# A nanobody at the helix and strand surface of a DUF1330 protein

A surface that mixes oily and charged side chains poses two chemical problems at once. A binder must cover the nonpolar patches closely, and it must replace the water it strips from nearby charges with suitable partners. The target here, a DUF1330 domain-containing protein, offers such a surface, with hydrophobic strand residues beside helices rich in arginine and acidic residues.

Target sequence: MPLTFLLIARLPEGGAEAFDAYEDAVLPLLAEYGGRLERRVRSLDNRTEAHLVGFPGEQEFEAYRNDPRRAEHAHLLDRSGAAVELLPVRDLTSRNPPSGR

Starting nanobody: QVQLQESGGGLEQPGGSLRLSCATSGVDLSKRDTGWYRQAPGKQRELVATFFKSGITLYADFVEGRFTISRDNAKNTVYLQMNGLRPEDTAVYYCHADRWGAAGGSDWDYWGQGTQVTVSS

All structures and binding effects are computed estimates that await experimental confirmation. Residues are numbered sequentially along each chain, not by an antibody scheme. Each round makes substitutions in the parent, the best binder so far.

## The edges of CDR2 and CDR3

Round 1 introduces S54A + G105A. In the binder, Ser54 of CDR2 grazes target Glu85 and Leu87, and Gly105 of CDR3 grazes target Asp78. Carrying this pair, the binder forms a predicted interaction that roughly matches the parent's, so the parent stays. Both alanines remain peripheral, and added contacts from binder Ile56 to target Leu87 and binder Trp108 to target Leu77 bring no evident benefit.

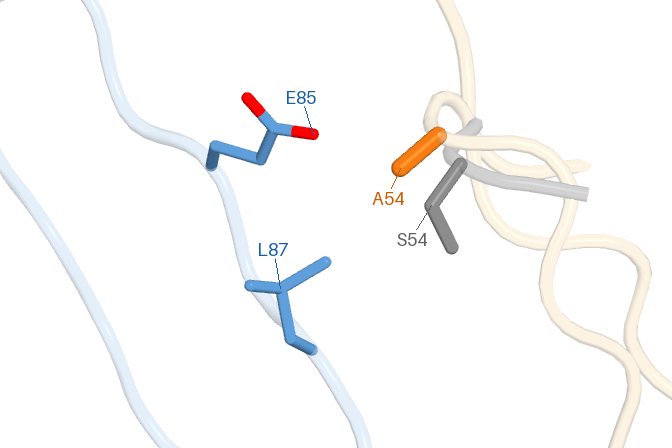
S54A beside target Glu85 and Leu87, with the old side chain gray, the new one orange and target residues blue. Dashes in these pictures mark polar contacts in a single prediction; the text counts only contacts that most of the models share.

Round 2 tests G104R + G105Y. Binder Gly104 has no lasting contact, and Gly105 only skims target Asp78. On the computed evidence, the pair is a loss for binding. Neither new side chain settles on the target, and binder Arg99 loses its salt bridge to target Asp78, perhaps because the loop rearranges.

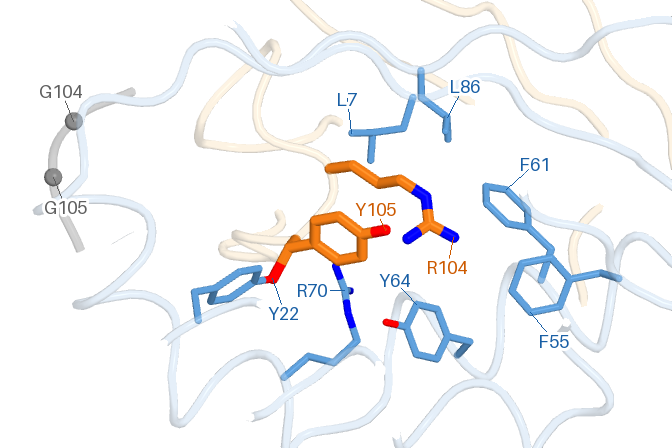
G104R + G105Y, with the old binder laid onto the new pose, shown with target residues including Tyr22, Tyr64 and Arg70.

## CDR2 and the strand surface

Round 3 makes L58H + G105R. Binder Leu58 rests against target Leu3 and Phe5, while Gly105 lies at the rim. This binder is predicted to underperform the parent by a wide margin. No reliable binding arrangement emerges. Polar histidine may suit the oily patch poorly, though the arginine could also be responsible.

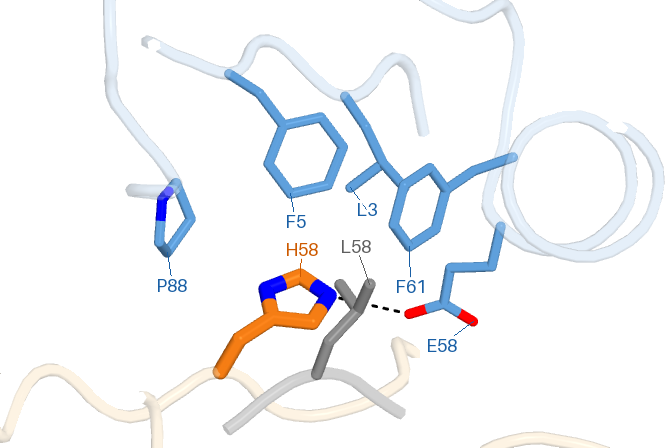
L58H with target Leu3, Phe5, Glu58, Phe61 and Pro88.

Round 4 brings S54D + Y59D. Binder Ser54 brushes target Glu85 and Leu87, and binder Tyr59 brushes target Glu58. The predicted outcome for binding is a steep decline. The variant cannot be placed with confidence, but each aspartate would sit near a target glutamate, so repulsion is a plausible cause.

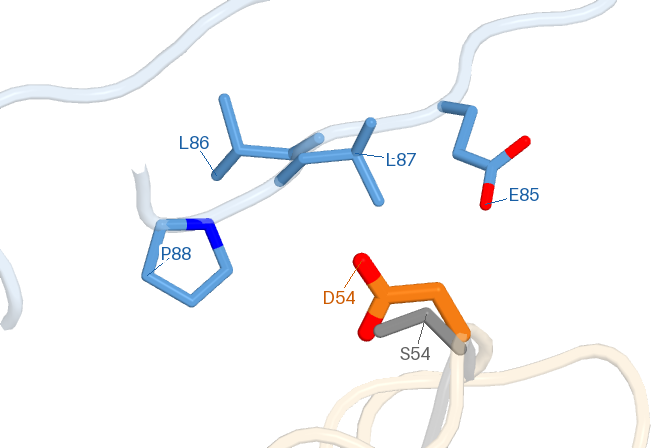
S54D, laid onto the earlier design's pose, with target Glu85, Leu86, Leu87 and Pro88.

Round 5 tries L58V + G105D, replacing the binder's leucine on target Leu3 and Phe5 and its glycine near target Asp78. This variant is expected to bind far worse, and its position on the target is uncertain. Valine may be too short to reach the patch, and the aspartate may repel target Asp78.

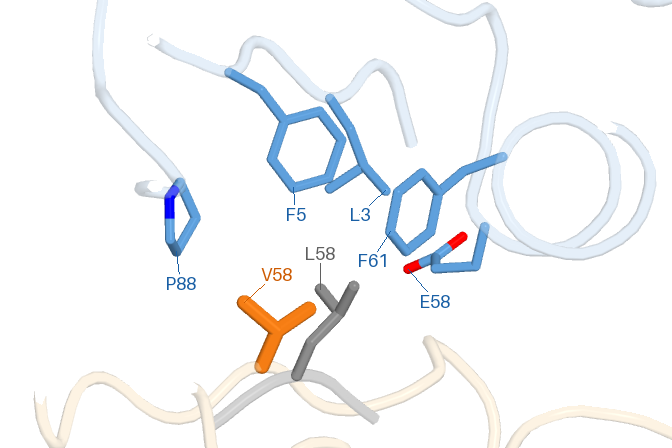
L58V with target Leu3, Phe5, Glu58, Phe61 and Pro88.

Round 6 combines S54K + R99L. Binder Ser54 lies lightly against target Glu85, and binder Arg99 pairs with target Asp78. Carrying these substitutions, the binder forms a weaker predicted interaction than the parent. Lys54 gains a salt bridge to target Glu85, while Leu99 finds no stable partner. The new ion pair apparently does not repay the loss of the old one.

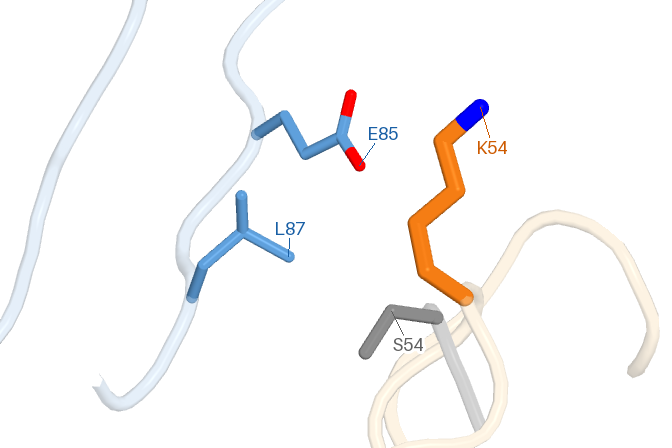
S54K beside target Glu85 and Leu87.

## The helical face and the adjoining strands

Round 7 introduces K31S + D98Y + W108I + D109S. Binder Lys31 makes no steady contact, and binder Asp98 forms a salt bridge with target Arg65. Binder Trp108 lies against target Arg70, Ala71 and Ala74, while binder Asp109 grazes target Asn66. The set is a predicted gain for binding and becomes the parent.

Tyr98 now leans on target Arg65 and hydrogen-bonds to target Arg70. Ile108 keeps only the contact with target Ala71, the serines contribute little directly, and binder Lys53 loses a hydrogen bond to the backbone of target Val84. Tyrosine can offer arginines both a flat ring and a hydroxyl, which may help, but no single substitution can be credited.

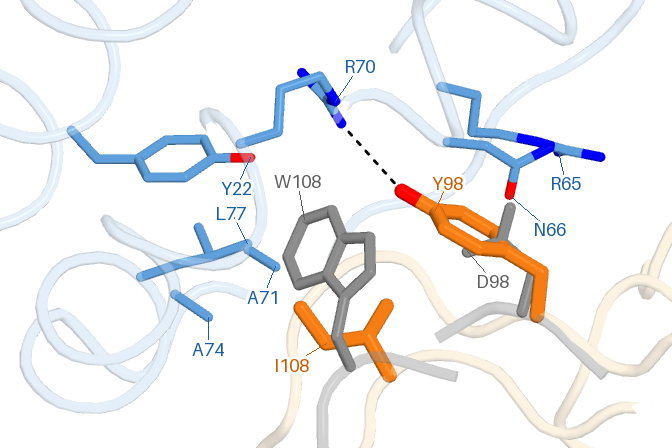
W108I + D98Y with target residues including Arg65, Asn66, Arg70 and Ala71.

Round 8 tests F52G + G105A. Binder Phe52 nestles among target Phe5, Phe61, Leu86 and Pro88, whereas Gly105 is marginal. In the model, this binder falls far short of the parent and has no dependable pose. Since G105A was tolerated in round 1, removing the ring from its hydrophobic setting is the likelier cause.

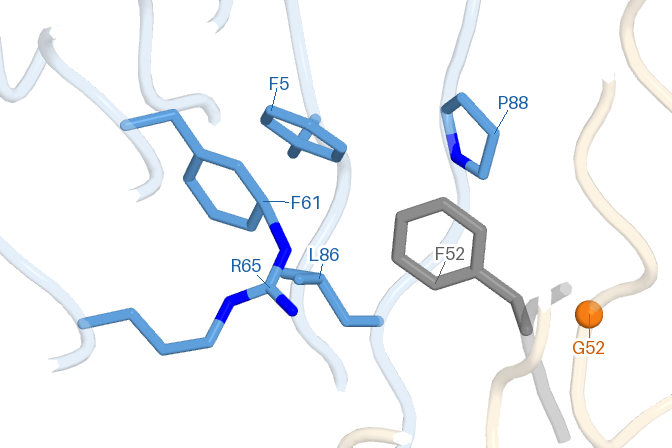
F52G with target Phe5, Phe61, Arg65, Leu86 and Pro88.

## Peripheral positions in CDR2 and CDR3

Round 9 makes Y59H + S106G. Binder Tyr59 just reaches target Glu58, and binder Ser106 has no regular partner. The predicted outcome is essentially no change, and the parent is retained. His59 is as lightly engaged as the tyrosine, and Gly106 stays free of the target.

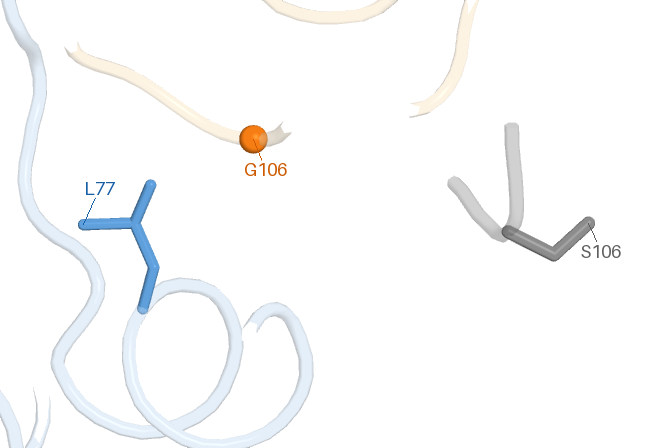
S106G, with the old binder laid onto the new pose, near target Leu77.

Round 10 brings S54A + I56Y + G101A + S109G. Binder Ile56 sits on target Pro88. The other binder residues make glancing contacts: Ser54 with target Glu85 and Leu87, Gly101 with target Leu77 and Asp78, and Ser109 with target Asn66. This variant is predicted to bind much worse.

Tyr56 covers target Leu87 and Pro88, Ala101 skims target Val84, Ala54 stays peripheral and Gly109 loses touch. These contacts do not explain so large a drop, though losing the flexibility of Gly101 might strain CDR3.

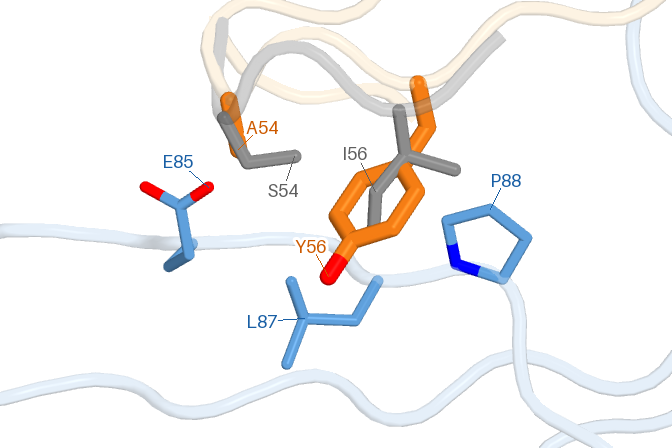
I56Y + S54A with target Glu85, Leu87 and Pro88.

Round 11 pairs I56L + Y59H, at binder positions that rest on target Pro88 and graze target Glu58, respectively. Carrying both, the binder has a computed interaction about equal to the parent's, and the parent stays. Leu56 keeps the proline contact, as befits an isomer of isoleucine, while His59 drifts free. Binder Lys53 regains its hydrogen bond to the backbone of target Val84, but binder Tyr98 loses its own to target Arg70.

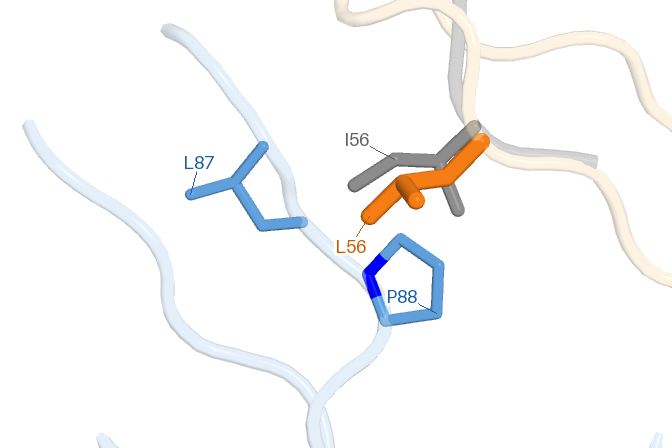
I56L beside target Leu87 and Pro88.

Round 12 tries Y59H + G104R. Binder Tyr59 brushes target Glu58, and in this parent Gly104 brushes target Asp78. The pair is a modelled gain for binding and is carried forward. His59 remains marginal and Arg104 has no steady partner, so direct contacts leave the gain unexplained. Loop shape or long-range attraction to the acidic target may contribute, although G104R also appeared, with a different companion, in the weaker variant of round 2.

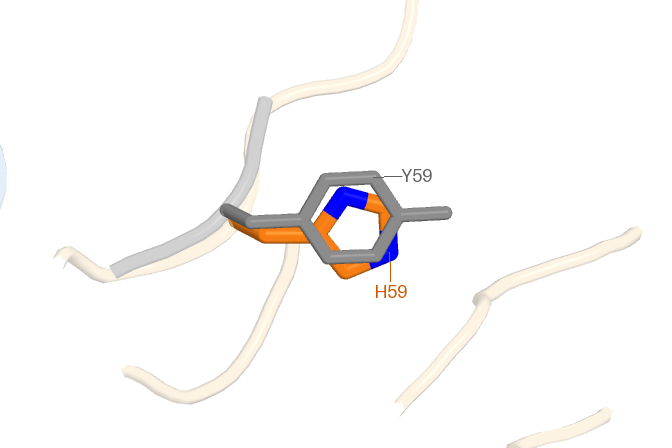
Y59H, with no target residue near enough to be drawn.

## The hydrophobic surface between helices and strands

Round 13 introduces I56W + W100E. Binder Ile56 contacts target Leu87 and Pro88, and binder Trp100 lies against target Leu7, Arg70, Val84 and Leu86. This binder is predicted to underperform the parent severely. Trp56 holds only the proline, and Glu100 merely skims target Tyr22, Arg70, Ala74 and Leu77. A small charged group is probably a poor replacement for an indole on this largely nonpolar surface, though Trp56 may share the blame.

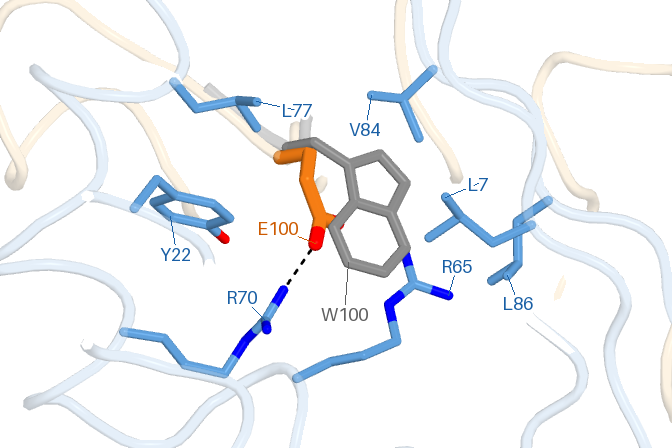
W100E with target residues including Leu7, Arg70, Val84 and Leu86.

Round 14 tests I56L + L58M. Binder Ile56 lies on target Leu87 and Pro88, and binder Leu58 on target Leu3. The predicted outcome is a large improvement, and the variant becomes the parent.

Leu56 keeps target Pro88, while Met58 spans target Leu3, Glu58 and Phe61. Elsewhere, binder Phe52 gains contact with target Leu86, and hydrogen bonds form from binder Thr50 to target Arg65 and from binder His96 to target Asn66. I56L was part of a neutral pair in round 11, which points to methionine without isolating it. Its long, flexible, nonpolar chain may fit where histidine and valine do not.

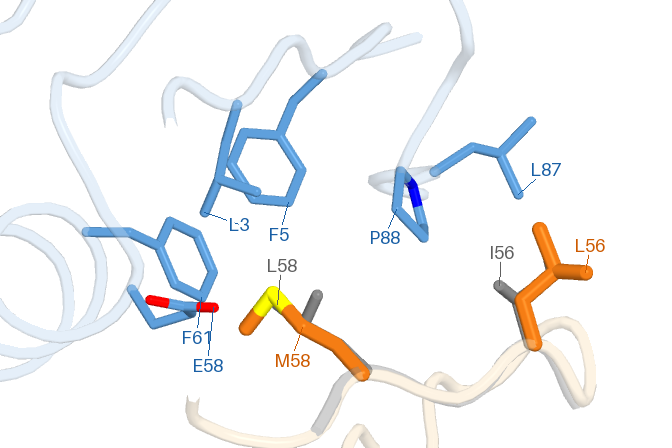
L58M + I56L with target residues including Leu3, Glu58, Phe61 and Pro88.

## CDR3 and the charged helices

Round 15 makes H59Y + Y98R. Binder His59 grazes target Glu58, while binder Tyr98 leans on target Arg65 and hydrogen-bonds to its backbone and to target Arg70. This variant is expected to bind far worse.

Tyr59 stays marginal. Arg98 keeps the Arg65 contacts, forms a salt bridge with target Glu62 and hydrogen-bonds to target Asn66, but it brings positive charge close to target Arg65 and Arg70. Binder Tyr37, Thr50 and Phe52 each lose a contact, though Leu56 reaches target Leu87. Repulsion probably outweighs the new bonds.

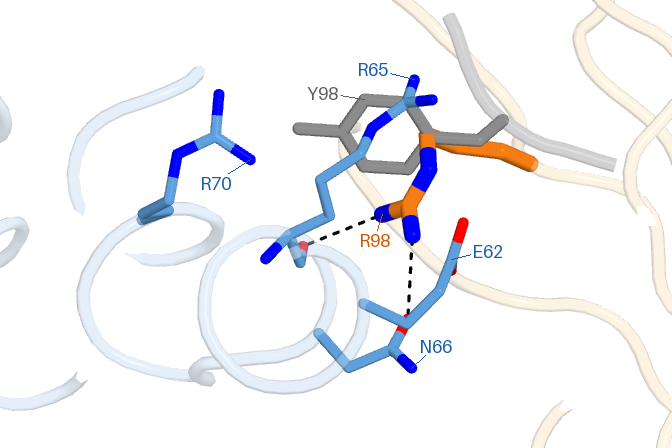
Y98R among target Glu62, Arg65, Asn66 and Arg70.

Round 16 combines R99I + I108M. Binder Arg99 pairs with target Asp78, and binder Ile108 touches target Ala71. Carrying these substitutions, the binder forms a much weaker predicted interaction. Met108 extends to target Ala74, but Ile99 has no partner, and the contacts that binder Thr50, Phe52 and His96 gained in round 14 disappear. As in round 6, losing the salt bridge is the likely cost.

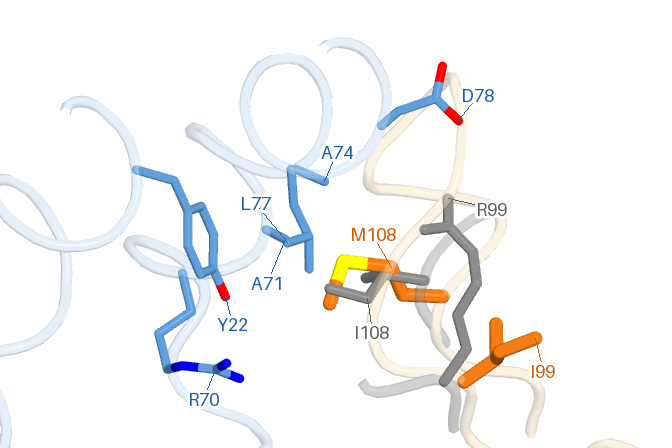
I108M + R99I with target residues including Ala71, Ala74 and Asp78.

Round 17 tries R104G + G105A, at binder positions with no lasting target contact in the parent. By the calculation, the pair is a heavy loss for binding. The Gly104 backbone hydrogen-bonds to target Asp78, and Ala105 skims target Ala74. However, binder Arg99 loses target Asp78, binder Ala102 loses target Ala82, and binder Thr50 loses target Arg65. This stretch of loop appears to matter by positioning its neighbors.

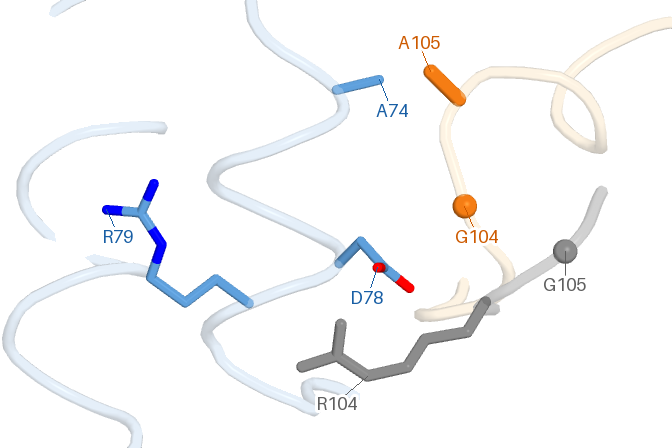
R104G + G105A near target Ala74, Asp78 and Arg79.

Round 18 introduces D33P + Y98N + A102F + R104H. Binder Asp33 forms a salt bridge with target Arg65, and binder Tyr98 engages target Arg65 and Arg70. Binder Ala102 fits against target Asp78, Gly81 and Ala82, sharing a backbone hydrogen bond with the last, while Arg104 is unpaired. This binder is predicted to fall far below the parent, and no trustworthy pose is found. A lost ion pair, a lost ring and crowding at position 102 could each contribute.

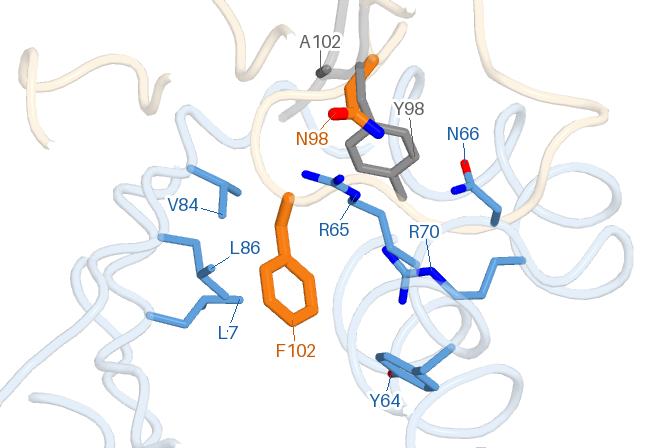
A102F + Y98N, laid onto the earlier design's pose, with target residues including Arg65, Arg70 and Val84.

## The aromatic patch and its polar border

Round 19 makes F52I + H96E. Binder Phe52 contacts target Phe5, Phe61, Leu86 and Pro88, and binder His96 hydrogen-bonds to target Asn66. The predicted outcome is a sharp decline, with no reliable placement on the target. Isoleucine may fail to fill the space of a flat ring, and glutamate may be unwelcome near the acidic part of the helix, but the effects cannot be separated.

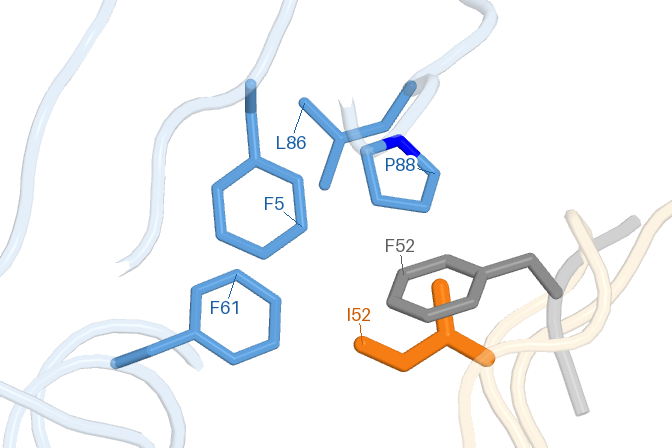
F52I with target Phe5, Phe61, Leu86 and Pro88.

## What the target wants from a binder

The best design is that of round 14, with a confidently modelled interface and far better predicted binding than the start. It carries K31S + I56L + L58M + Y59H + D98Y + G104R + W108I + D109S.

Final nanobody: QVQLQESGGGLEQPGGSLRLSCATSGVDLSSRDTGWYRQAPGKQRELVATFFKSGLTMHADFVEGRFTISRDNAKNTVYLQMNGLRPEDTAVYYCHAYRWGAARGSDISYWGQGTQVTVSS

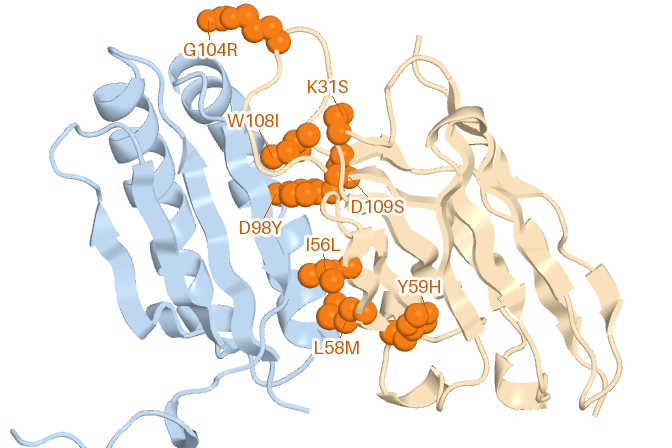
The final complex, with the target pale blue, the binder pale orange and side chains that differ from the start as orange spheres.

The predictions favor nonpolar cover for the target's strands and neighboring Phe61. On the binder, this means aromatic rings at Phe52 and Trp100, a flexible methionine at 58, and leucine or isoleucine at 56. Framework Tyr37 and Leu47 extend the interface onto the helix bearing target Glu62.

Among the polar contacts, the predictions favor binder Asp33 and Thr50 against target Arg65, binder Tyr98 against target Arg65 and Arg70, and binder His96 against target Asn66. Binder Arg99 should keep its partnership with target Asp78, since every variant seen to lose that salt bridge has weaker predicted binding. The preferred CDR3 also retains Gly101, a small Ala102 and Arg104, whose roles may include shaping the loop.

The models argue against stripping the aromatic rings, placing acids near target Glu58, Asp78 or Glu85, putting positive charge at binder position 98, and introducing bulky or charged residues at binder position 105. Because the substitutions come in groups, these preferences are inferences, strongest where several rounds agree.